Researcher: The target is a bacterial Ner winged helix-turn-helix DNA-binding domain-containing protein: MKEDWHPADIIAAIRKKGSTLSAISRSVGLNSSTLNNALSRRWPKGERIIADFLETTPEKIWPSRYINYQIQRKNISNIVLKK

The starting nanobody, numbered sequentially, is: EVQLVESGGGLVQPGGSLRLSCAASGRTNGVNLMAWFRQAPGQEREFVAGIKLIISKTLYADSVRGRFTNSRDNSKNTLYLQMNSLRAEDTAVYYCAASLSLRLSLVRRPDAMDYWGQGTLVTVSS

Folding the sequences together gives this model.
């Protein structure tokens, strides 16, 4: 998966599951508009909230934001295995 | 910081009905899953019914499907379990549980629950 979901596709997926971005934002104790920030910029906590609602992972929705995370995870595994 | 209080348990004959209530209070705005679990003596805690609150989607264990109905009162922050056609094997302590997770697949798992009530005893006996 090389391309991030378009923000419109994320919003549509949320609506197809019966909710809205603002309702999800309120359900986790944030202001109604706060979760919108995850659509425009990297915010791991907001990305995880959206991904959890959609029953997927942030890496599947925003692959470009998590390329470094995947590299870091491989490096940590290599360090642990060398012990 | 979330309190769950169950009520409505008691003694009932086979074929009878009971309605359990779970009142949630405290800092409930982060609660996204609620569920009923039950535990009979010598058994593990068993999923009964659950709900993803933001979309009102309900799930049931196969053993209770068609006999038990989960519902809630949006204005009172209360989850109900209507139990009909009760059988002896339904005898257990019934627990209300809540989770901060938005991931519905976790509603069946006791280890995914962040808050638990004290339980209410349901006895189905002649």
């Amino acid at each position: 998966m090389k391309e991030d979901w378009h923000p419109a596709d994320i919003i549509a997926a949320i609506r197809k599951k019966g909710s809205t971005l603002s309702a999800i934002s309120r359900s986790v104790g944030l202001n109604s508009s706060t979760l919108n920030n995850a659509l425009s910029r990297r915010w791991p906590k907001g990305e995880r909230i959206i991904a959890d609602f959609l029953e997927t992972t942030p890496e599947k929705i925003w692959p470009s934001r998590y390329i470094n995370y995947q590299i870091q995870r491989k490096n940590i595994s290599n360090i642990v295995l060398k012990k | 910081e979330v309190q769950l209080v169950e009520s409505g348990g008691g003694l009932v004959q086979p074929g009878g009905s009971l309605r359990l209530s779970c009142a949630a209070s405290g800092r409930t705005n982060g609660v996204n899953l609620m569920a009923w679990f039950r535990q009979a003596p010598g058994q593990e805690r068993e999923f009964v019914a659950g709900i993803k609150l933001i979309i009102s989607k309900t799930l049931y264990a196969d053993s209770v499907r068609g006999r038990f109905t989960n519902s809630r009162d949006n204005s009172k922050n209360t989850l109900y379990l209507q139990m009909n056609s009760l059988r002896a094997e339904d005898t257990a302590v019934y627990y209300c549980a809540a989770s901060l997770s938005l991931r519905l697949s976790l509603v069946r798992r006791p280890d995914a629950m962040d808050y638990w009530g004290q339980g209410t005893l349901v006895t189905v006996s002649s």

All structures and changes in binding here are predictions, not measurements.

Would the binder swap Asn32→Thr help or hurt the interaction?

Modeller: Help, by prediction, so it becomes the reference. This CDR1 position loses its hydrogen bond to target Ser27, and CDR2 loses some packing. In CDR3, however, Leu102 gains contact with target Ile49, and Leu104 with target Phe53. That shift may explain the gain.

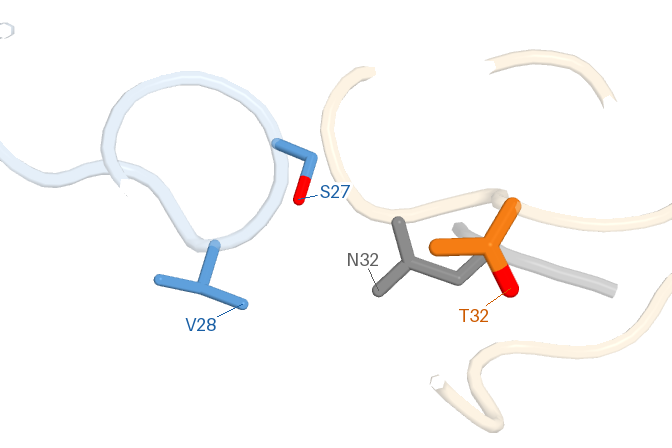
Asn32→Thr near target Ser27 and Val28, with the old side chain gray, the new one orange and target residues blue. The close-ups each come from a single predicted structure, whose polar contacts are dashed; the text follows the consensus of the predictions, so the two can differ.

Researcher: Does Gly30→Arg/Leu102→Met/Ser105→Pro undermine what the reference does well?

Modeller: Yes, predicted binding falls sharply, with no reliable pose. Leu102 lay against target Val28, Ile49 and Asp52, and Ser105 hydrogen-bonded to target Glu55. Proline lacks both a hydroxyl and a backbone NH, but any of the swaps could be responsible.

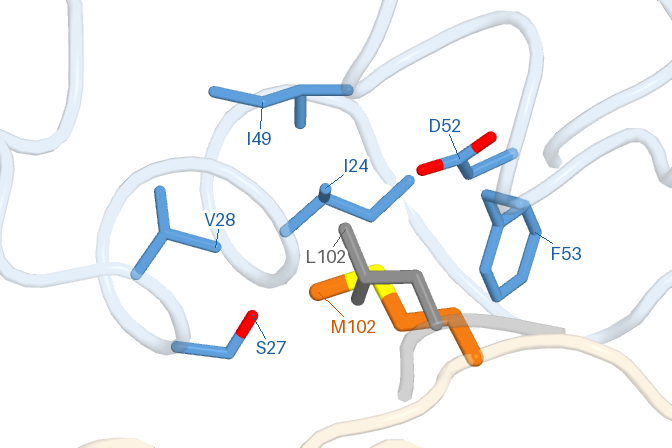
Leu102→Met overlaid on the earlier pose, near target Val28, Ile49 and Asp52.

Researcher: Any binding benefit from Asn29→Asp/Leu104→Ile/Ser105→Val?

Modeller: None, it is a major predicted liability, and docking becomes uncertain. Leu104 and Ser105 both made backbone hydrogen bonds to target Glu55. Beta-branched replacements might distort that stretch, though their effect can't be separated from the added charge.

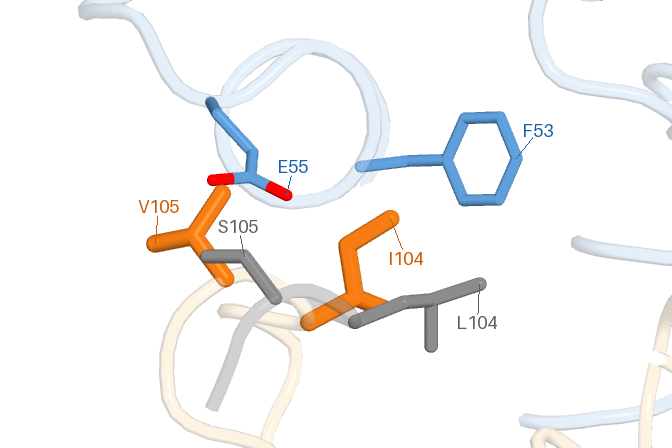
Leu104→Ile/Ser105→Val overlaid on the earlier pose, beside target Phe53 and Glu55.

Researcher: Summarise the binding consequence of Arg103→Phe.

Modeller: Greatly reduced predicted binding, without a dependable pose. This CDR3 arginine forms a salt bridge with target Asp52, rests against Glu55 and hydrogen-bonds to the Thr56 backbone. Phenylalanine offers bulk but neither polar interaction.

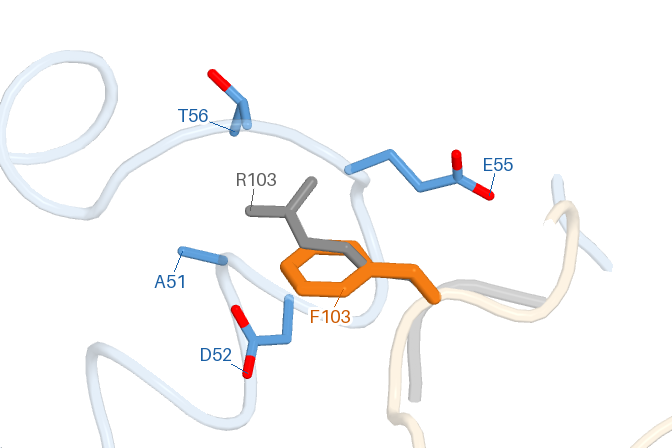
Arg103→Phe overlaid on the earlier pose, near target Asp52, Glu55 and Thr56.

Researcher: Would Asn29→Ile help or hurt?

Modeller: It is predicted to help, and becomes the reference. Asparagine only grazed target Ser27, and isoleucine just brushes Ser27 and Gly29. The benefit may be indirect, since the binder's neighbouring Gly30 gains a backbone-to-backbone hydrogen bond with target Ser27.

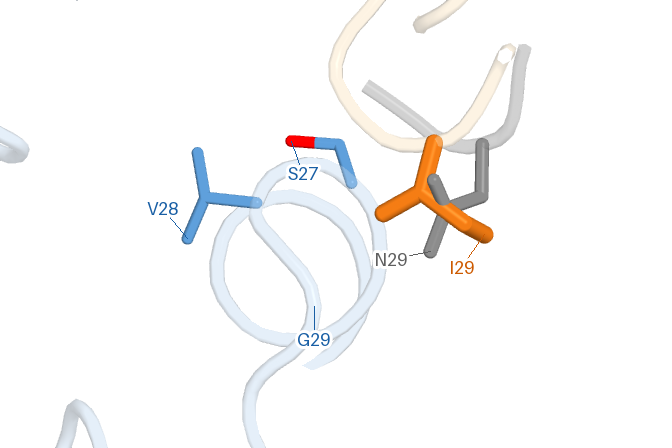
Asn29→Ile beside target Ser27, Val28 and Gly29.

Researcher: Does Ile54→Arg/Leu102→Asn/Arg103→Tyr undermine the reference?

Modeller: Yes, severely in the model, which finds no convincing pose. Two hydrophobic side chains turn polar, including Ile54, which lay against target Ser27, and the salt bridge to target Asp52 is forfeited. Each could contribute.

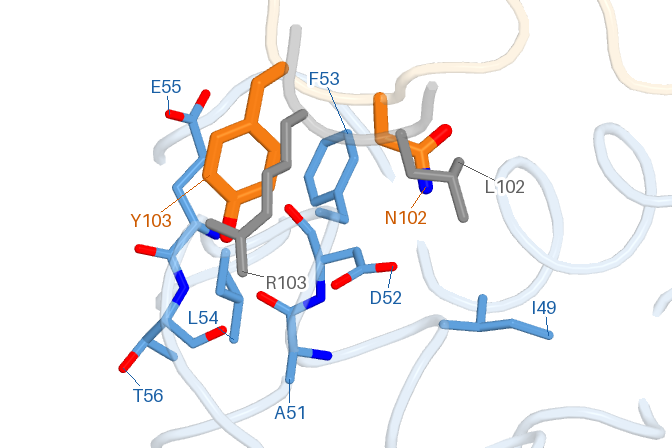
Leu102→Asn/Arg103→Tyr overlaid on the earlier pose, near target Ile49, Asp52 and Glu55.

Researcher: Any benefit from Lys52→Leu?

Modeller: No predicted benefit or harm, so the reference stays. This CDR2 lysine had no lasting contact, whereas leucine meets target Phe53, as do the binder's Ile55 and Leu102. But Leu102 leaves target Ile49 and Asp52, and Leu104 leaves Phe53, so the changes seem to cancel.

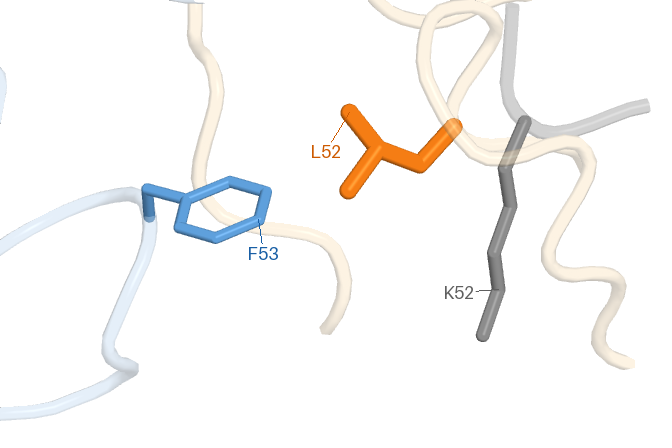
Lys52→Leu beside target Phe53.

Researcher: What is the consequence of Leu102→Ile/Leu104→Phe/Ser105→Arg?

Modeller: Much weaker predicted binding, and no trustworthy placement. The leucines fitted against target Val28, Ile49 and Phe53, while the small serine bonded to target Glu55. Reshaping and enlarging this stretch may crowd it, even with a charge that complements glutamate.

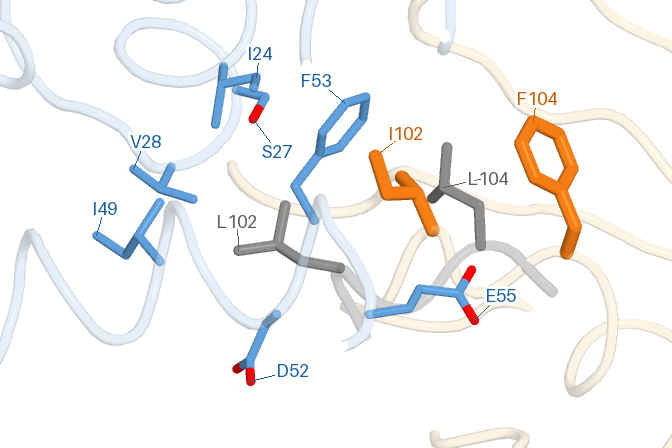
Leu102→Ile/Leu104→Phe overlaid on the earlier pose, near target Ile49, Phe53 and Glu55.

Researcher: Would Arg103→Asn help or hurt?

Modeller: Hurt badly, by prediction, leaving the pose unresolved. Asparagine can hydrogen-bond, but it is uncharged and probably too short to link target Asp52 and Thr56 as arginine does.

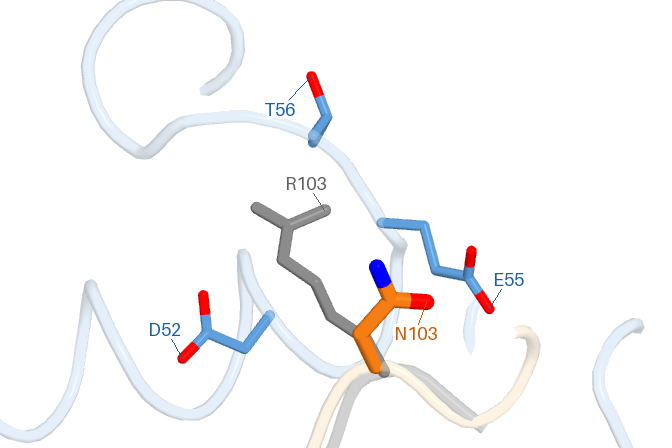
Arg103→Asn overlaid on the earlier pose, near target Asp52, Glu55 and Thr56.

Researcher: Does Leu104→Lys undermine the reference?

Modeller: Yes, heavily: no credible binding pose is predicted. Lysine could in principle keep the backbone bond to target Glu55, so the likelier problem is putting a charge where leucine covered target Phe53.

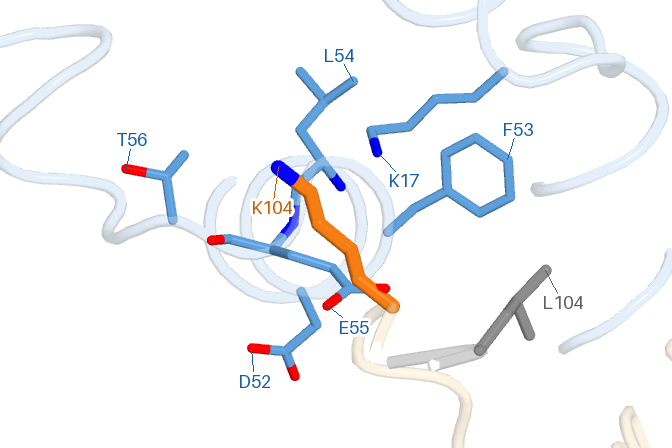
Leu104→Lys overlaid on the earlier pose, near target Lys17, Phe53 and Glu55.

Researcher: Any benefit from Ile29→Ala/Arg103→Gln/Ser105→Gly?

Modeller: None, it is a large predicted setback with no settled pose. Glutamine cannot form the salt bridge to target Asp52, glycine lacks the hydroxyl for target Glu55, and alanine removes a helpful isoleucine. Their shares are unknown.

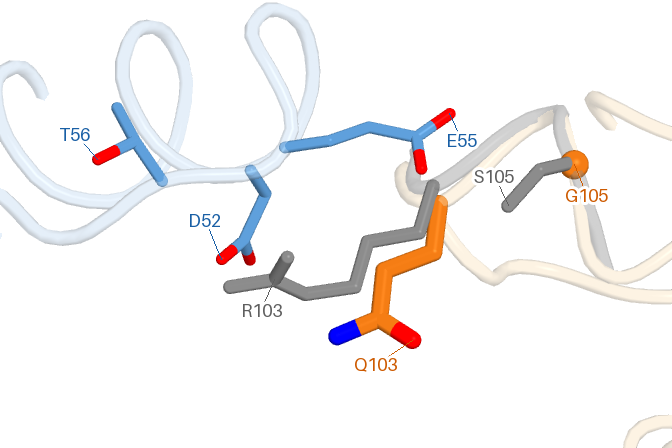
Arg103→Gln/Ser105→Gly overlaid on the earlier pose, near target Asp52, Glu55 and Thr56.

Researcher: Summarise the effect of Ile54→Gln.

Modeller: Sharply reduced predicted binding, with the placement in doubt. This CDR2 isoleucine sits against the target helix at Ser27. A flexible, polar glutamine presumably fits that surface less well than a compact hydrophobe.

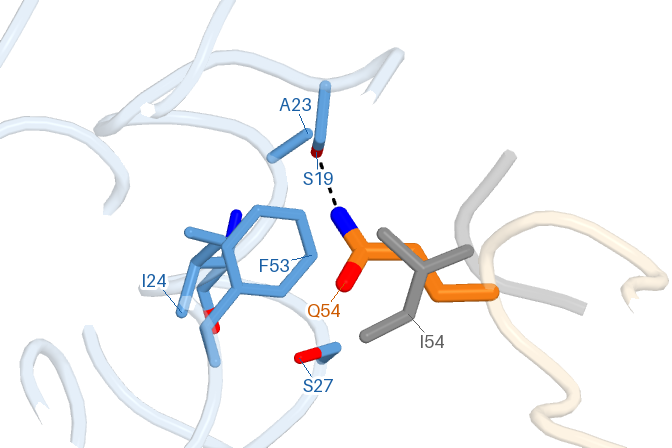
Ile54→Gln near target Ala23, Ile24 and Ser27.

Researcher: Would Arg103→Asp help or hurt?

Modeller: Hurt greatly, according to the model, which cannot place the binder reliably. Arginine does lie near the like-charged target Arg48, but reversing its charge would replace the Asp52 salt bridge with probable repulsion from target Asp52 and Glu55.

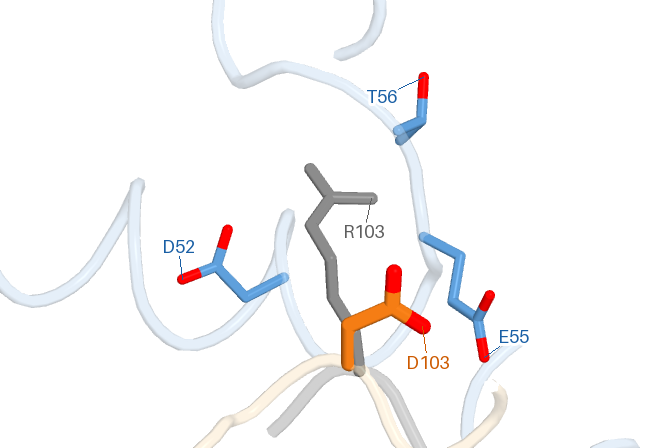
Arg103→Asp overlaid on the earlier pose, near target Asp52, Glu55 and Thr56.

Researcher: Does Ile55→Val undermine the reference?

Modeller: Yes, predicted binding is far worse. Isoleucine touched target Gly18 and Ser19, while valine touches Gly18 and Phe53. The binder's Leu104 loses target Phe53, but Lys52 and Ile54 gain contacts, so the contacts don't explain so large a drop.

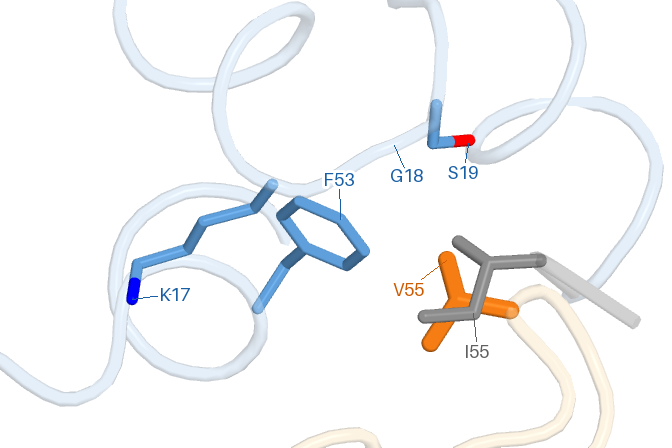
Ile55→Val near target Gly18, Ser19 and Phe53.

Researcher: Any benefit from Thr32→Gly/Lys52→Leu/Val107→Ile?

Modeller: Yes, a predicted benefit, and this candidate becomes the reference. Leu52, Ile55 and Leu102 gather on target Phe53, while Leu102 gives up target Val28, Ile49 and Asp52. Positions 32 and 107 make no persistent contact before or after. Lys52→Leu alone was neutral, so the other swaps presumably contribute, perhaps through loop shape.

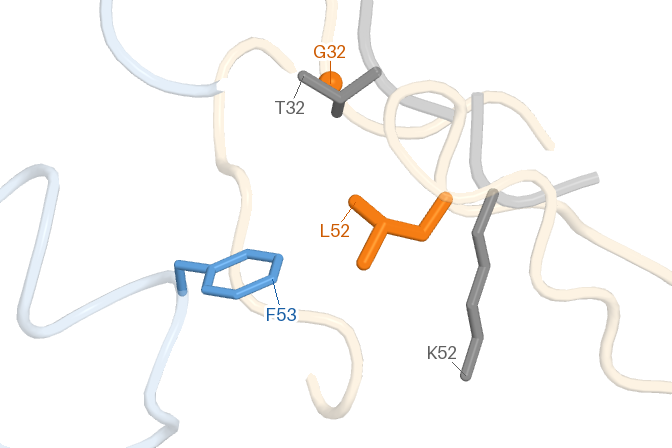
Thr32→Gly/Lys52→Leu, with target Phe53.

Researcher: What is the consequence of Gly30→Asp?

Modeller: Greatly reduced predicted binding. Glycine's backbone hydrogen bond to target Ser27 disappears, and aspartate only skims target Ser27, Val28 and Gly29. That close approach may require glycine's small size or flexibility.

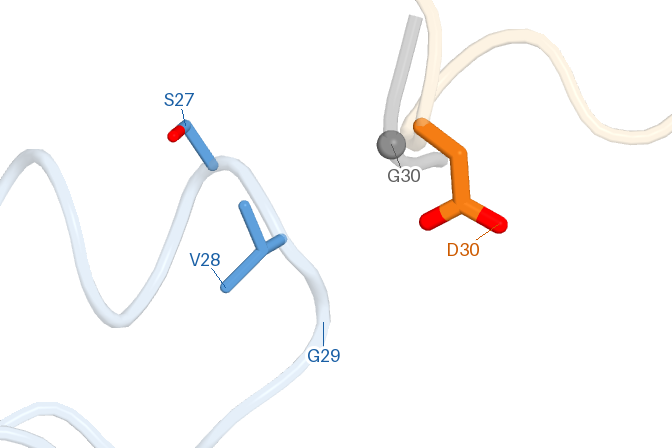
Gly30→Asp beside target Ser27, Val28 and Gly29.

Researcher: Would Ile29→Phe/Ser101→Tyr/Ser105→Glu help or hurt?

Modeller: Hurt considerably, by prediction, with no clear pose. Aromatic rings replace residues that only lightly touched the target, around Ser27 and Asp52, and glutamate replaces the serine bonded to target Glu55. Crowding and repulsion are both plausible.

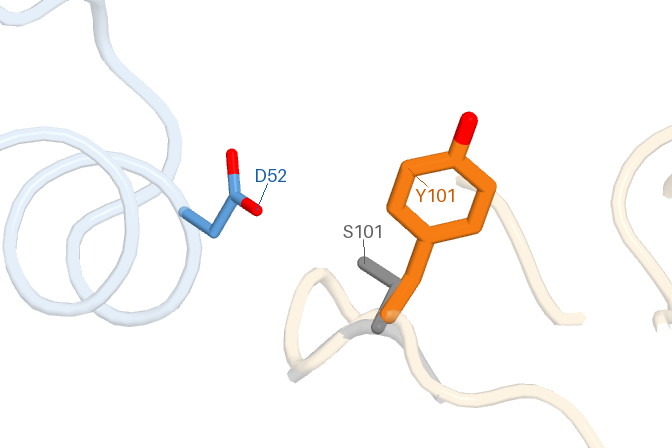
Ser101→Tyr overlaid on the earlier pose, beside target Asp52.

Researcher: Which design is best overall?

Modeller: The one carrying Asn29→Ile/Asn32→Gly/Lys52→Leu/Val107→Ile, predicted to bind far better than the start, with a confidently modelled interface: EVQLVESGGGLVQPGGSLRLSCAASGRTIGVGLMAWFRQAPGQEREFVAGILLIISKTLYADSVRGRFTNSRDNSKNTLYLQMNSLRAEDTAVYYCAASLSLRLSLIRRPDAMDYWGQGTLVTVSS

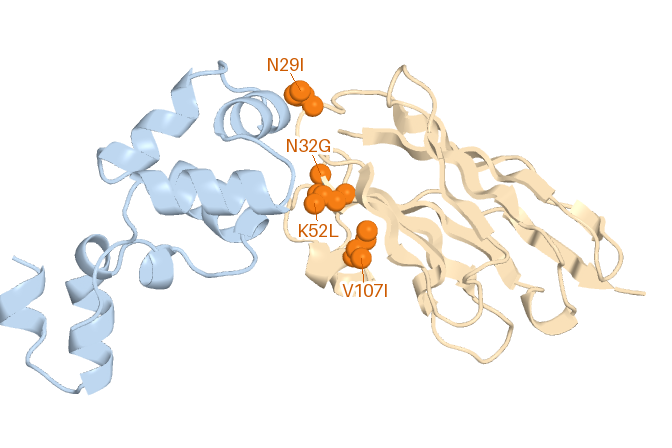
The final complex, with the target pale blue, the binder pale orange and side chains that differ from the start as orange spheres.

Researcher: What does this target want from a binder?

Modeller: The predictions favor polar anchoring in CDR3. Arg103 pairs with target Asp52 and bonds to the Thr56 backbone, and aromatic, neutral polar and acidic replacements all fare badly. Leu104 and Ser105 hydrogen-bond to target Glu55, although Ser105 was only varied alongside other swaps.

They also favor aliphatic side chains nearby: Leu52, Ile55 and Leu102 around target Phe53, and Ile54 against target Ala23, Ile24 and Ser27. In CDR1, they prefer isoleucine at 29 and glycine at 30, whose backbone meets target Ser27.

In the binder, they argue against losing Arg103, putting lysine at 104 or glutamine at 54, shortening Ile55, or placing aspartate at 30.